# Nanobody variants against a betaproteobacterial helix-turn-helix protein

Target, a helix-turn-helix domain-containing protein from Betaproteobacteria: MKGIVMNAPMELLKKSDVCELLNISARCLEYMVKEARFPPPVRVGRFNYWSAKAIDRWRARCFGAQENWAP

Starting nanobody, numbered sequentially along the chain: QVQLVESGGGSVQAGGSLRLSCAASGSVSNIFLMGWYRQAPGKQRELVAAIFSSGGTLYADFVKGRFTISRDNAKNTVYLQMNSLKPEDTAVYYCKAYQASASDPFVVYKYWGQGTQVTVSS

A model of the two together, with the target as the first chain:
Amino acid sequence: MKGIVMNAPMELLKKSDVCELLNISARCLEYMVKEARFPPPVRVGRFNYWSAKAIDRWRARCFGAQENWAP
Amino acid sequence: QVQLVESGGGSVQAGGSLRLSCAASGSVSNIFLMGWYRQAPGKQRELVAAIFSSGGTLYADFVKGRFTISRDNAKNTVYLQMNSLKPEDTAVYYCKAYQASASDPFVVYKYWGQGTQVTVSS
């Protein structure tokens, strides 16, 4: 692993972005995180962030078996 | 910055198909998420489908397998194939893109297209 150098852009979503994308309320998202049904955010200053990669991985865990099903 | 241009809208009979395209132009590096939203008269704008640069997709429940989002990363273009269209699919369809900032890791730019009208008659 290289040292910490921010040479590539981070693909981050704030809580409001995630709520919009999933079409859920902020309260619903908070409960999903508390219940470990959605990845927890990383807090930076006053804001909570999710990486797009974390959300994509969550989606794949929820729907991956269905999407990859074969008889 | 980034301009999004939708195309492929129009009028079609119920049961028909349309294919929407959204091309991103300008400074298009680091676009990592694109999607389609729609807004019918008197209704709030709602997600239809989204696609990550990885190819992972999200669909609204009402899509029920009728629509397919896809992406050509080389062209920074997304497509929405809409099959089995119903009158309730009548709306203006908007493309949205999320772009990571190269200079500030905590800044994400968001862009909307002008919208393209889809009309489904019974």

All structures and binding effects were computed and would require experimental confirmation.

## Thr57Pro

Binder Thr57, in CDR2, grazed target Arg59. The predicted effect of Thr57Pro on binding, judged against the starting design, was an improvement. The Pro57 backbone hydrogen-bonded to Arg59, perhaps because the ring restrained the loop suitably. This variant became the baseline.

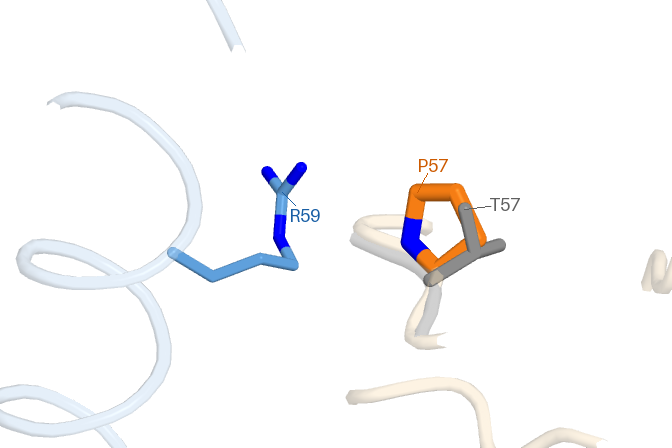
Thr57Pro beside Arg59, with the old side chain gray, the new one orange and target residues blue. Dashes in these pictures mark polar contacts in a single prediction; some don't hold up in repeat predictions, and the text doesn't count them.

## Val108Thr

Val108, in CDR3, rested against target Leu12. With Val108Thr, modelled binding rose. Threonine, similar in shape but bearing a hydroxyl, hydrogen-bonded to the Leu12 backbone, probably satisfying an exposed polar group on that strand. The mutation was retained.

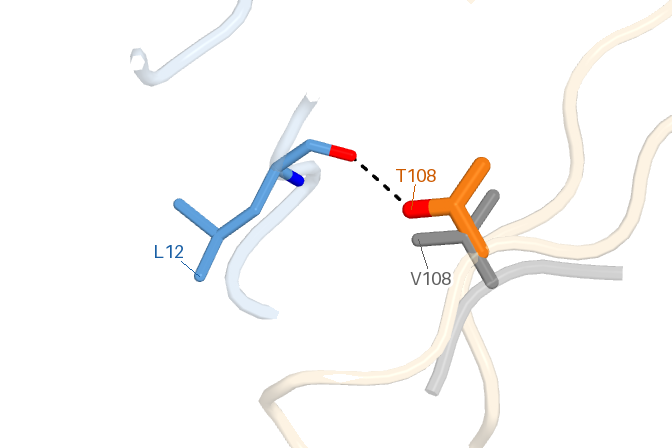
Val108Thr beside target Leu12.

## Lys96Tyr

Lys96, in CDR3, formed a salt bridge with target Glu20. Computed against the baseline, Lys96Tyr was strongly negative for binding. Tyrosine only brushed target Leu21, and binder Tyr98 lost its hydrogen bond to Glu20, suggesting that this helical carboxylate needed its charged partner. Lys96 was kept.

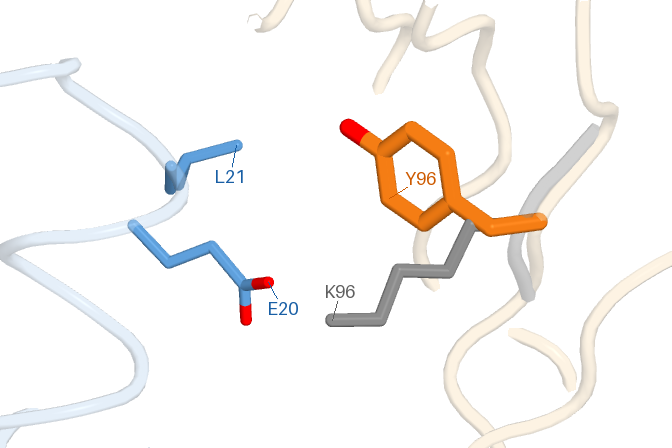
Lys96Tyr with target Glu20 and Leu21.

## Phe32His and Thr108Ile

Phe32, in CDR1, contacted target Glu11, Leu13 and Ala52, while Thr108 bonded to the Leu12 backbone. Predicted binding after Phe32His and Thr108Ile was far worse than that of the baseline. The binder could not be placed reliably. A more polar ring or the missing hydroxyl might have been responsible, and both mutations were discarded.

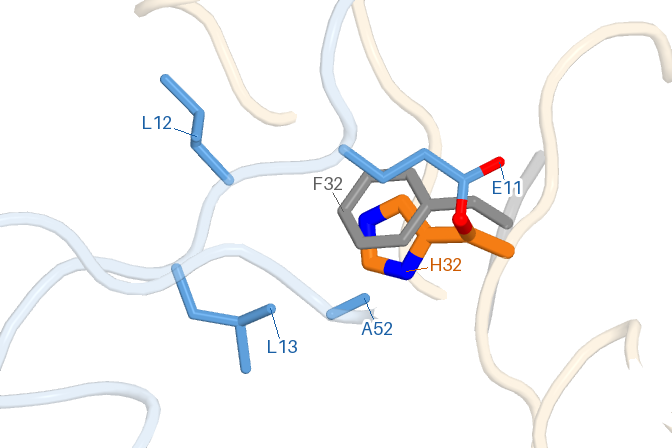
Phe32His with target Glu11, Leu13 and Ala52.

## Phe52Ser

Phe52, in CDR2, covered the target's helical residues Ala52, Ile55, Asp56 and Arg59. Carrying Phe52Ser, the binder was impaired in predicted binding. Serine hydrogen-bonded to Asp56, while binder Ser54 lost that bond. The exchange apparently offered nothing to offset the missing ring, and Phe52 was kept.

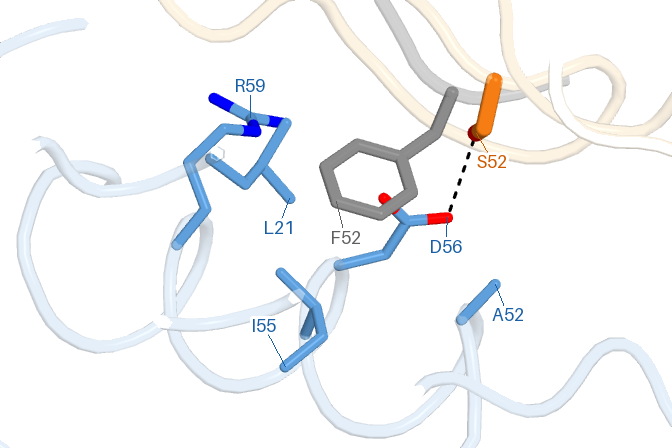
Phe52Ser with target Ala52, Ile55, Asp56 and Arg59.

## Met34Val and Phe106Tyr

Met34, in CDR1, had no persistent target contact; Phe106, in CDR3, touched target Met1, Leu12, Val44 and Tyr49. The computed effect of Met34Val with Phe106Tyr was an improvement. Val34 stayed off the interface, and Tyr106 kept the three strand contacts but left Met1. The backbone of framework Leu47 gained a hydrogen bond to target Asn23, while binder Asn30 and Pro105 lost contacts with target Pro9 and Met6, respectively. Neither mutation could be credited alone, and both entered the baseline.

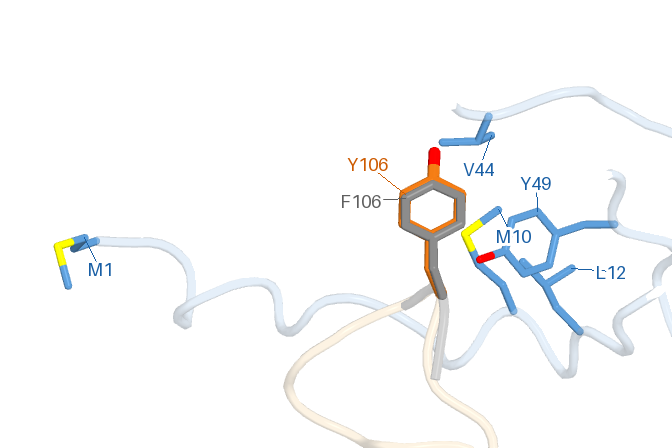
Phe106Tyr with target Leu12, Val44 and Tyr49.

## Phe52His

Phe52 lay across target Ala52, Ile55, Asp56 and Arg59. With Phe52His, modelled binding dropped. Histidine touched Ala52 and hydrogen-bonded to target Glu11, and the binder's Gly56 backbone replaced Ser54 in bonding to Asp56. The smaller, polar ring probably covered the helix too poorly, and it was not adopted.

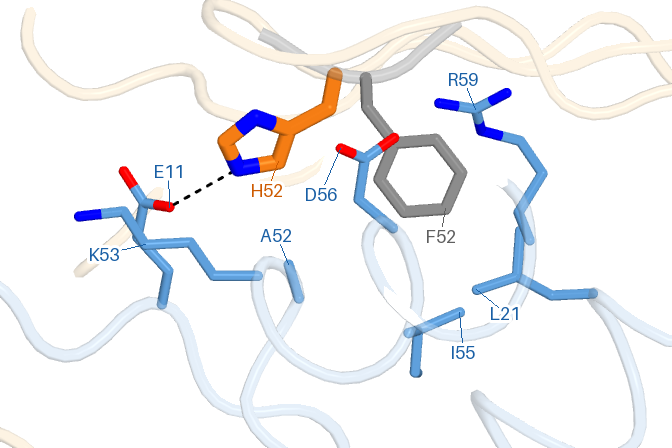
Phe52His with target Glu11, Ala52, Ile55 and Asp56.

## Phe52Asn

Phe52Asn replaced the same helix-facing ring with an amide. Computed against the baseline, the outcome was negative for binding. Like serine, asparagine took over the Asp56 hydrogen bond from binder Ser54, and lost nonpolar packing again seemed the likely cost. The baseline stood.

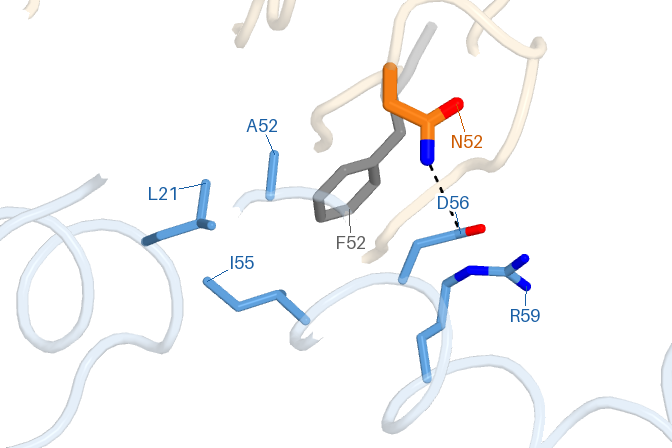
Phe52Asn with target Ala52, Ile55 and Asp56.

## Phe32Met

Phe32 sat against target Glu11, Leu13 and Ala52. Expected binding after Phe32Met was far worse than that of the baseline. Methionine reached all three residues, so its contacts did not explain the loss; a flexible chain may have filled the site less well than a rigid ring. Phe32 was kept.

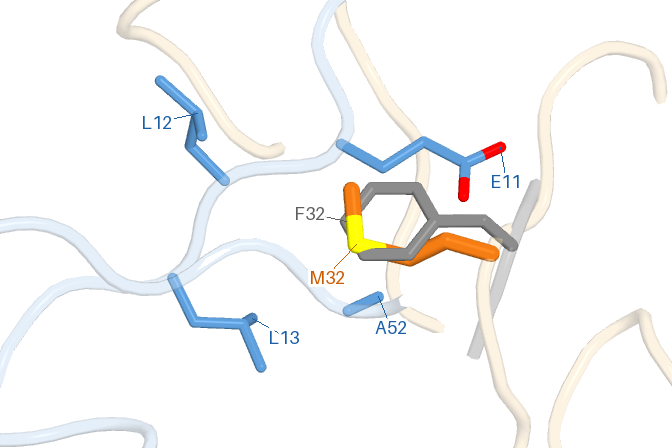
Phe32Met with target Glu11, Leu13 and Ala52.

## Phe32Ile

Phe32Ile put a branched side chain at the same three-residue site. Carrying it, the binder was severely impaired in predicted binding. Isoleucine touched only target Glu11, binder Phe52 left target Ala52, and the Leu47 bond to target Asn23 disappeared. Hydrophobicity without the ring's shape appeared insufficient, and the variant was dropped.

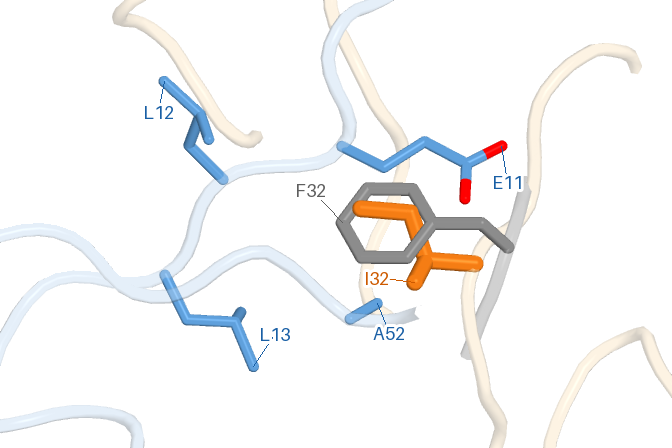
Phe32Ile with target Glu11, Leu13 and Ala52.

## Lys110Leu

Lys110, in CDR3, lay against target Asp17 and formed a salt bridge with it. The predicted effect of Lys110Leu was neutral. Leucine scarcely reached Asp17, and binder Tyr98 lost its bond to target Glu20, suggesting that neither interaction was essential. The baseline kept Lys110.

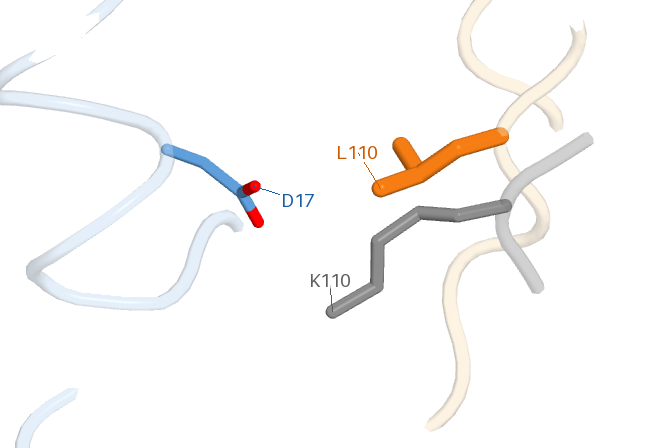
Lys110Leu beside target Asp17.

## Gly56Asn

Binder Gly56, in CDR2, skimmed target Asp56 and Arg59. With Gly56Asn, modelled binding held steady. Asparagine contacted and hydrogen-bonded to Asp56, a gain possibly offset by displacing water from the carboxylate. It was not carried forward.

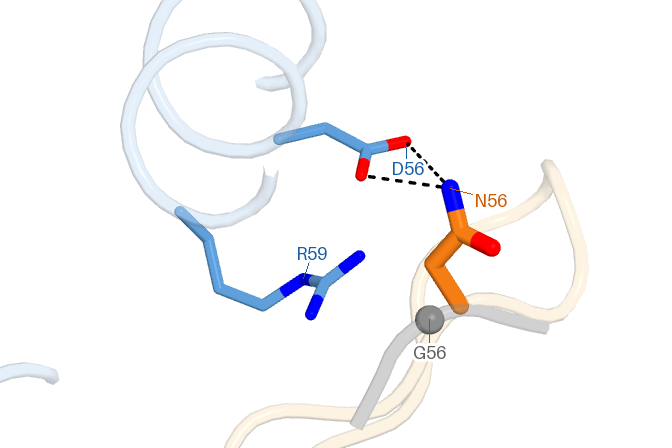
Gly56Asn with target Asp56 and Arg59.

## Leu33Tyr

Leu33, in CDR1, contacted target Leu21. Computed against the baseline, Leu33Tyr was strongly negative for binding. Tyrosine still touched Leu21 and bonded to its backbone, while framework Tyr37 gained bonds to the Glu20 and Leu21 backbones. However, Tyr37 lost its packing against Glu20, and framework Leu47 lost both its Leu21 contact and its Asn23 bond. The larger residue probably disturbed a close fit, and Leu33 was kept.

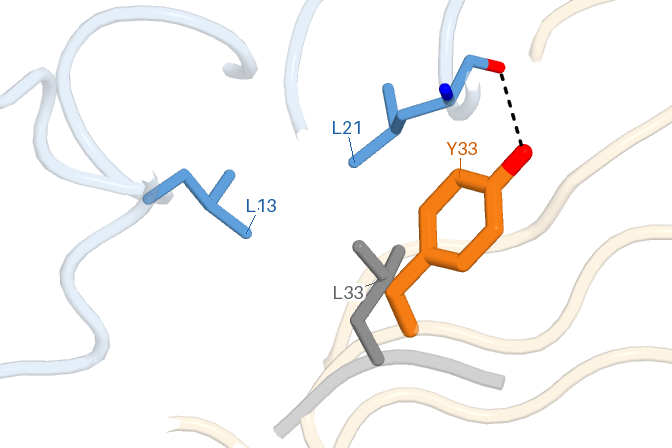
Leu33Tyr with target Leu13 and Leu21.

## Phe32Leu and Tyr106Lys

Phe32 touched target Glu11, Leu13 and Ala52, and Tyr106 touched target Leu12, Val44 and Tyr49. Predicted binding after Phe32Leu and Tyr106Lys was far worse than that of the baseline. Leu32 lost Leu13, and Lys106 lost Tyr49 while bringing a charge to a nonpolar patch. Either change could have contributed, and neither was retained.

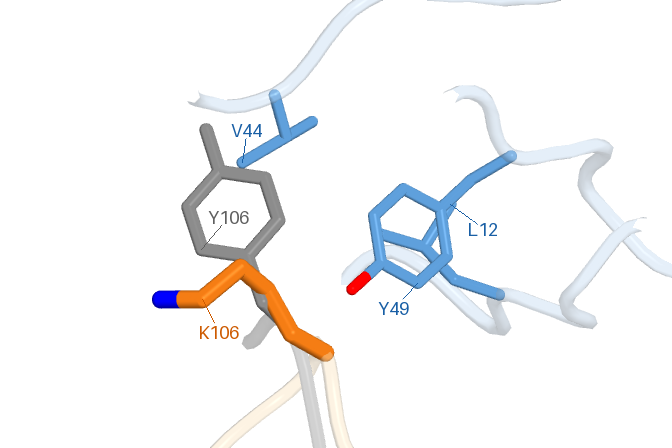
Tyr106Lys with target Leu12, Val44 and Tyr49.

## Phe52Met and Ser54Glu

Phe52 spanned target Ala52, Ile55, Asp56 and Arg59, and Ser54 hydrogen-bonded to Asp56. Carrying Phe52Met and Ser54Glu, the binder was impaired in modelled binding. Methionine kept all but Arg59, while Glu54 made only glancing contact with Asp56. Reduced coverage and repulsion between carboxylates were both plausible causes. The pair was discarded.

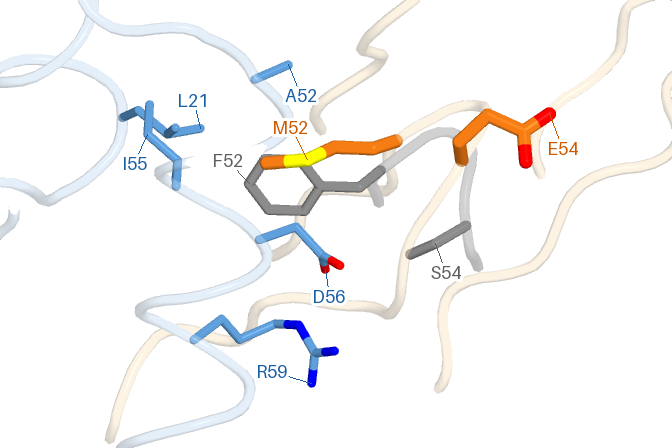
Phe52Met and Ser54Glu with target Ala52, Ile55, Asp56 and Arg59.

## Phe52Lys and Lys110Asp

Phe52 covered the same helix, and Lys110 paired with target Asp17. The computed effect of Phe52Lys with Lys110Asp was a large reduction in binding. No dependable arrangement of the complex emerged. Lysine may have suited the nonpolar site poorly, and aspartate may have repelled Asp17, but these effects were not separable. The baseline was unchanged.

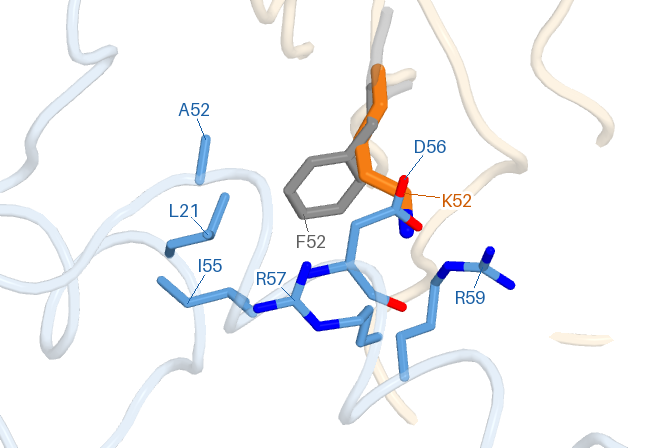
Phe52Lys, overlaid on the earlier design's pose, with target Ala52, Ile55, Asp56 and Arg59.

## Leu58Phe

Leu58, in CDR2, contacted target Leu21 and Arg59. With Leu58Phe, predicted binding dropped. The ring kept Arg59 and reached target Leu22, Trp58 and Phe63, but left Leu21, and binder Leu47 lost its bond to target Asn23. Its bulk may have shifted the binder unfavorably. Leu58 was kept.

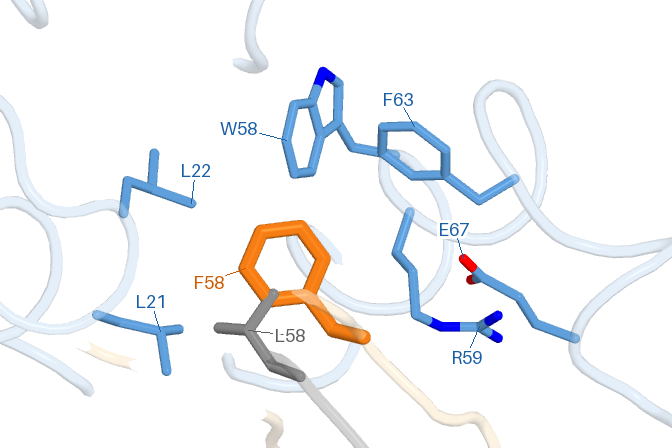
Leu58Phe with target Leu21, Leu22, Trp58, Arg59 and Phe63.

## Final design

The best design carried Met34Val, Thr57Pro, Phe106Tyr and Val108Thr and was predicted to bind far better than the starting nanobody. Its interface was modelled with confidence, although the Pro57 bond to target Arg59 was no longer among its main contacts.

Final sequence: QVQLVESGGGSVQAGGSLRLSCAASGSVSNIFLVGWYRQAPGKQRELVAAIFSSGGPLYADFVKGRFTISRDNAKNTVYLQMNSLKPEDTAVYYCKAYQASASDPYVTYKYWGQGTQVTVSS

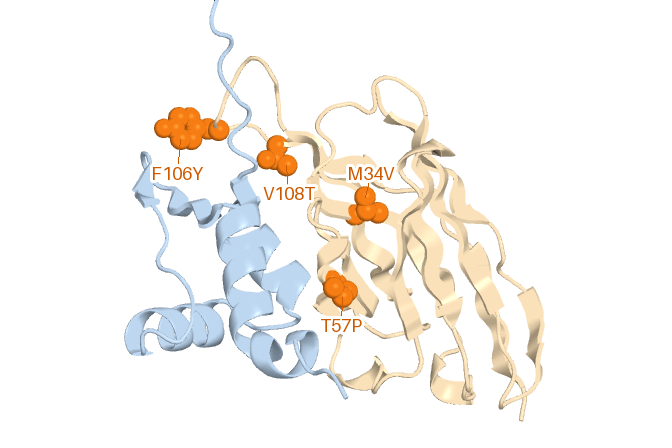
The final complex, with the target pale blue, the binder pale orange and side chains differing from the start as orange spheres.

## What the predictions favored

The predictions favored phenylalanine at binder position 32, against target Glu11, Leu13 and Ala52, and at position 52, across the target's Ala52–Arg59 helix. They also favored Lys96 opposite target Glu20 and leucines at binder positions 33 and 58 against target Leu21. Proline suited position 57, and threonine at 108 supplied a hydrogen bond to the target's Leu12 backbone. Tyr106, introduced together with Val34, provided an aromatic partner for target Leu12, Val44 and Tyr49. Binder positions 56 and 110 tolerated asparagine and leucine, respectively, without predicted gain.

The modelled results argued against aliphatic replacements for Phe32, polar replacements for Phe52, loss of the Lys96 charge, and aromatic bulk at binder positions 33 and 58. Acidic residues facing target Asp17 or Asp56 were also suspect, though tested only in double mutants. Added hydrogen bonds did not improve predicted binding when they came at the expense of existing packing.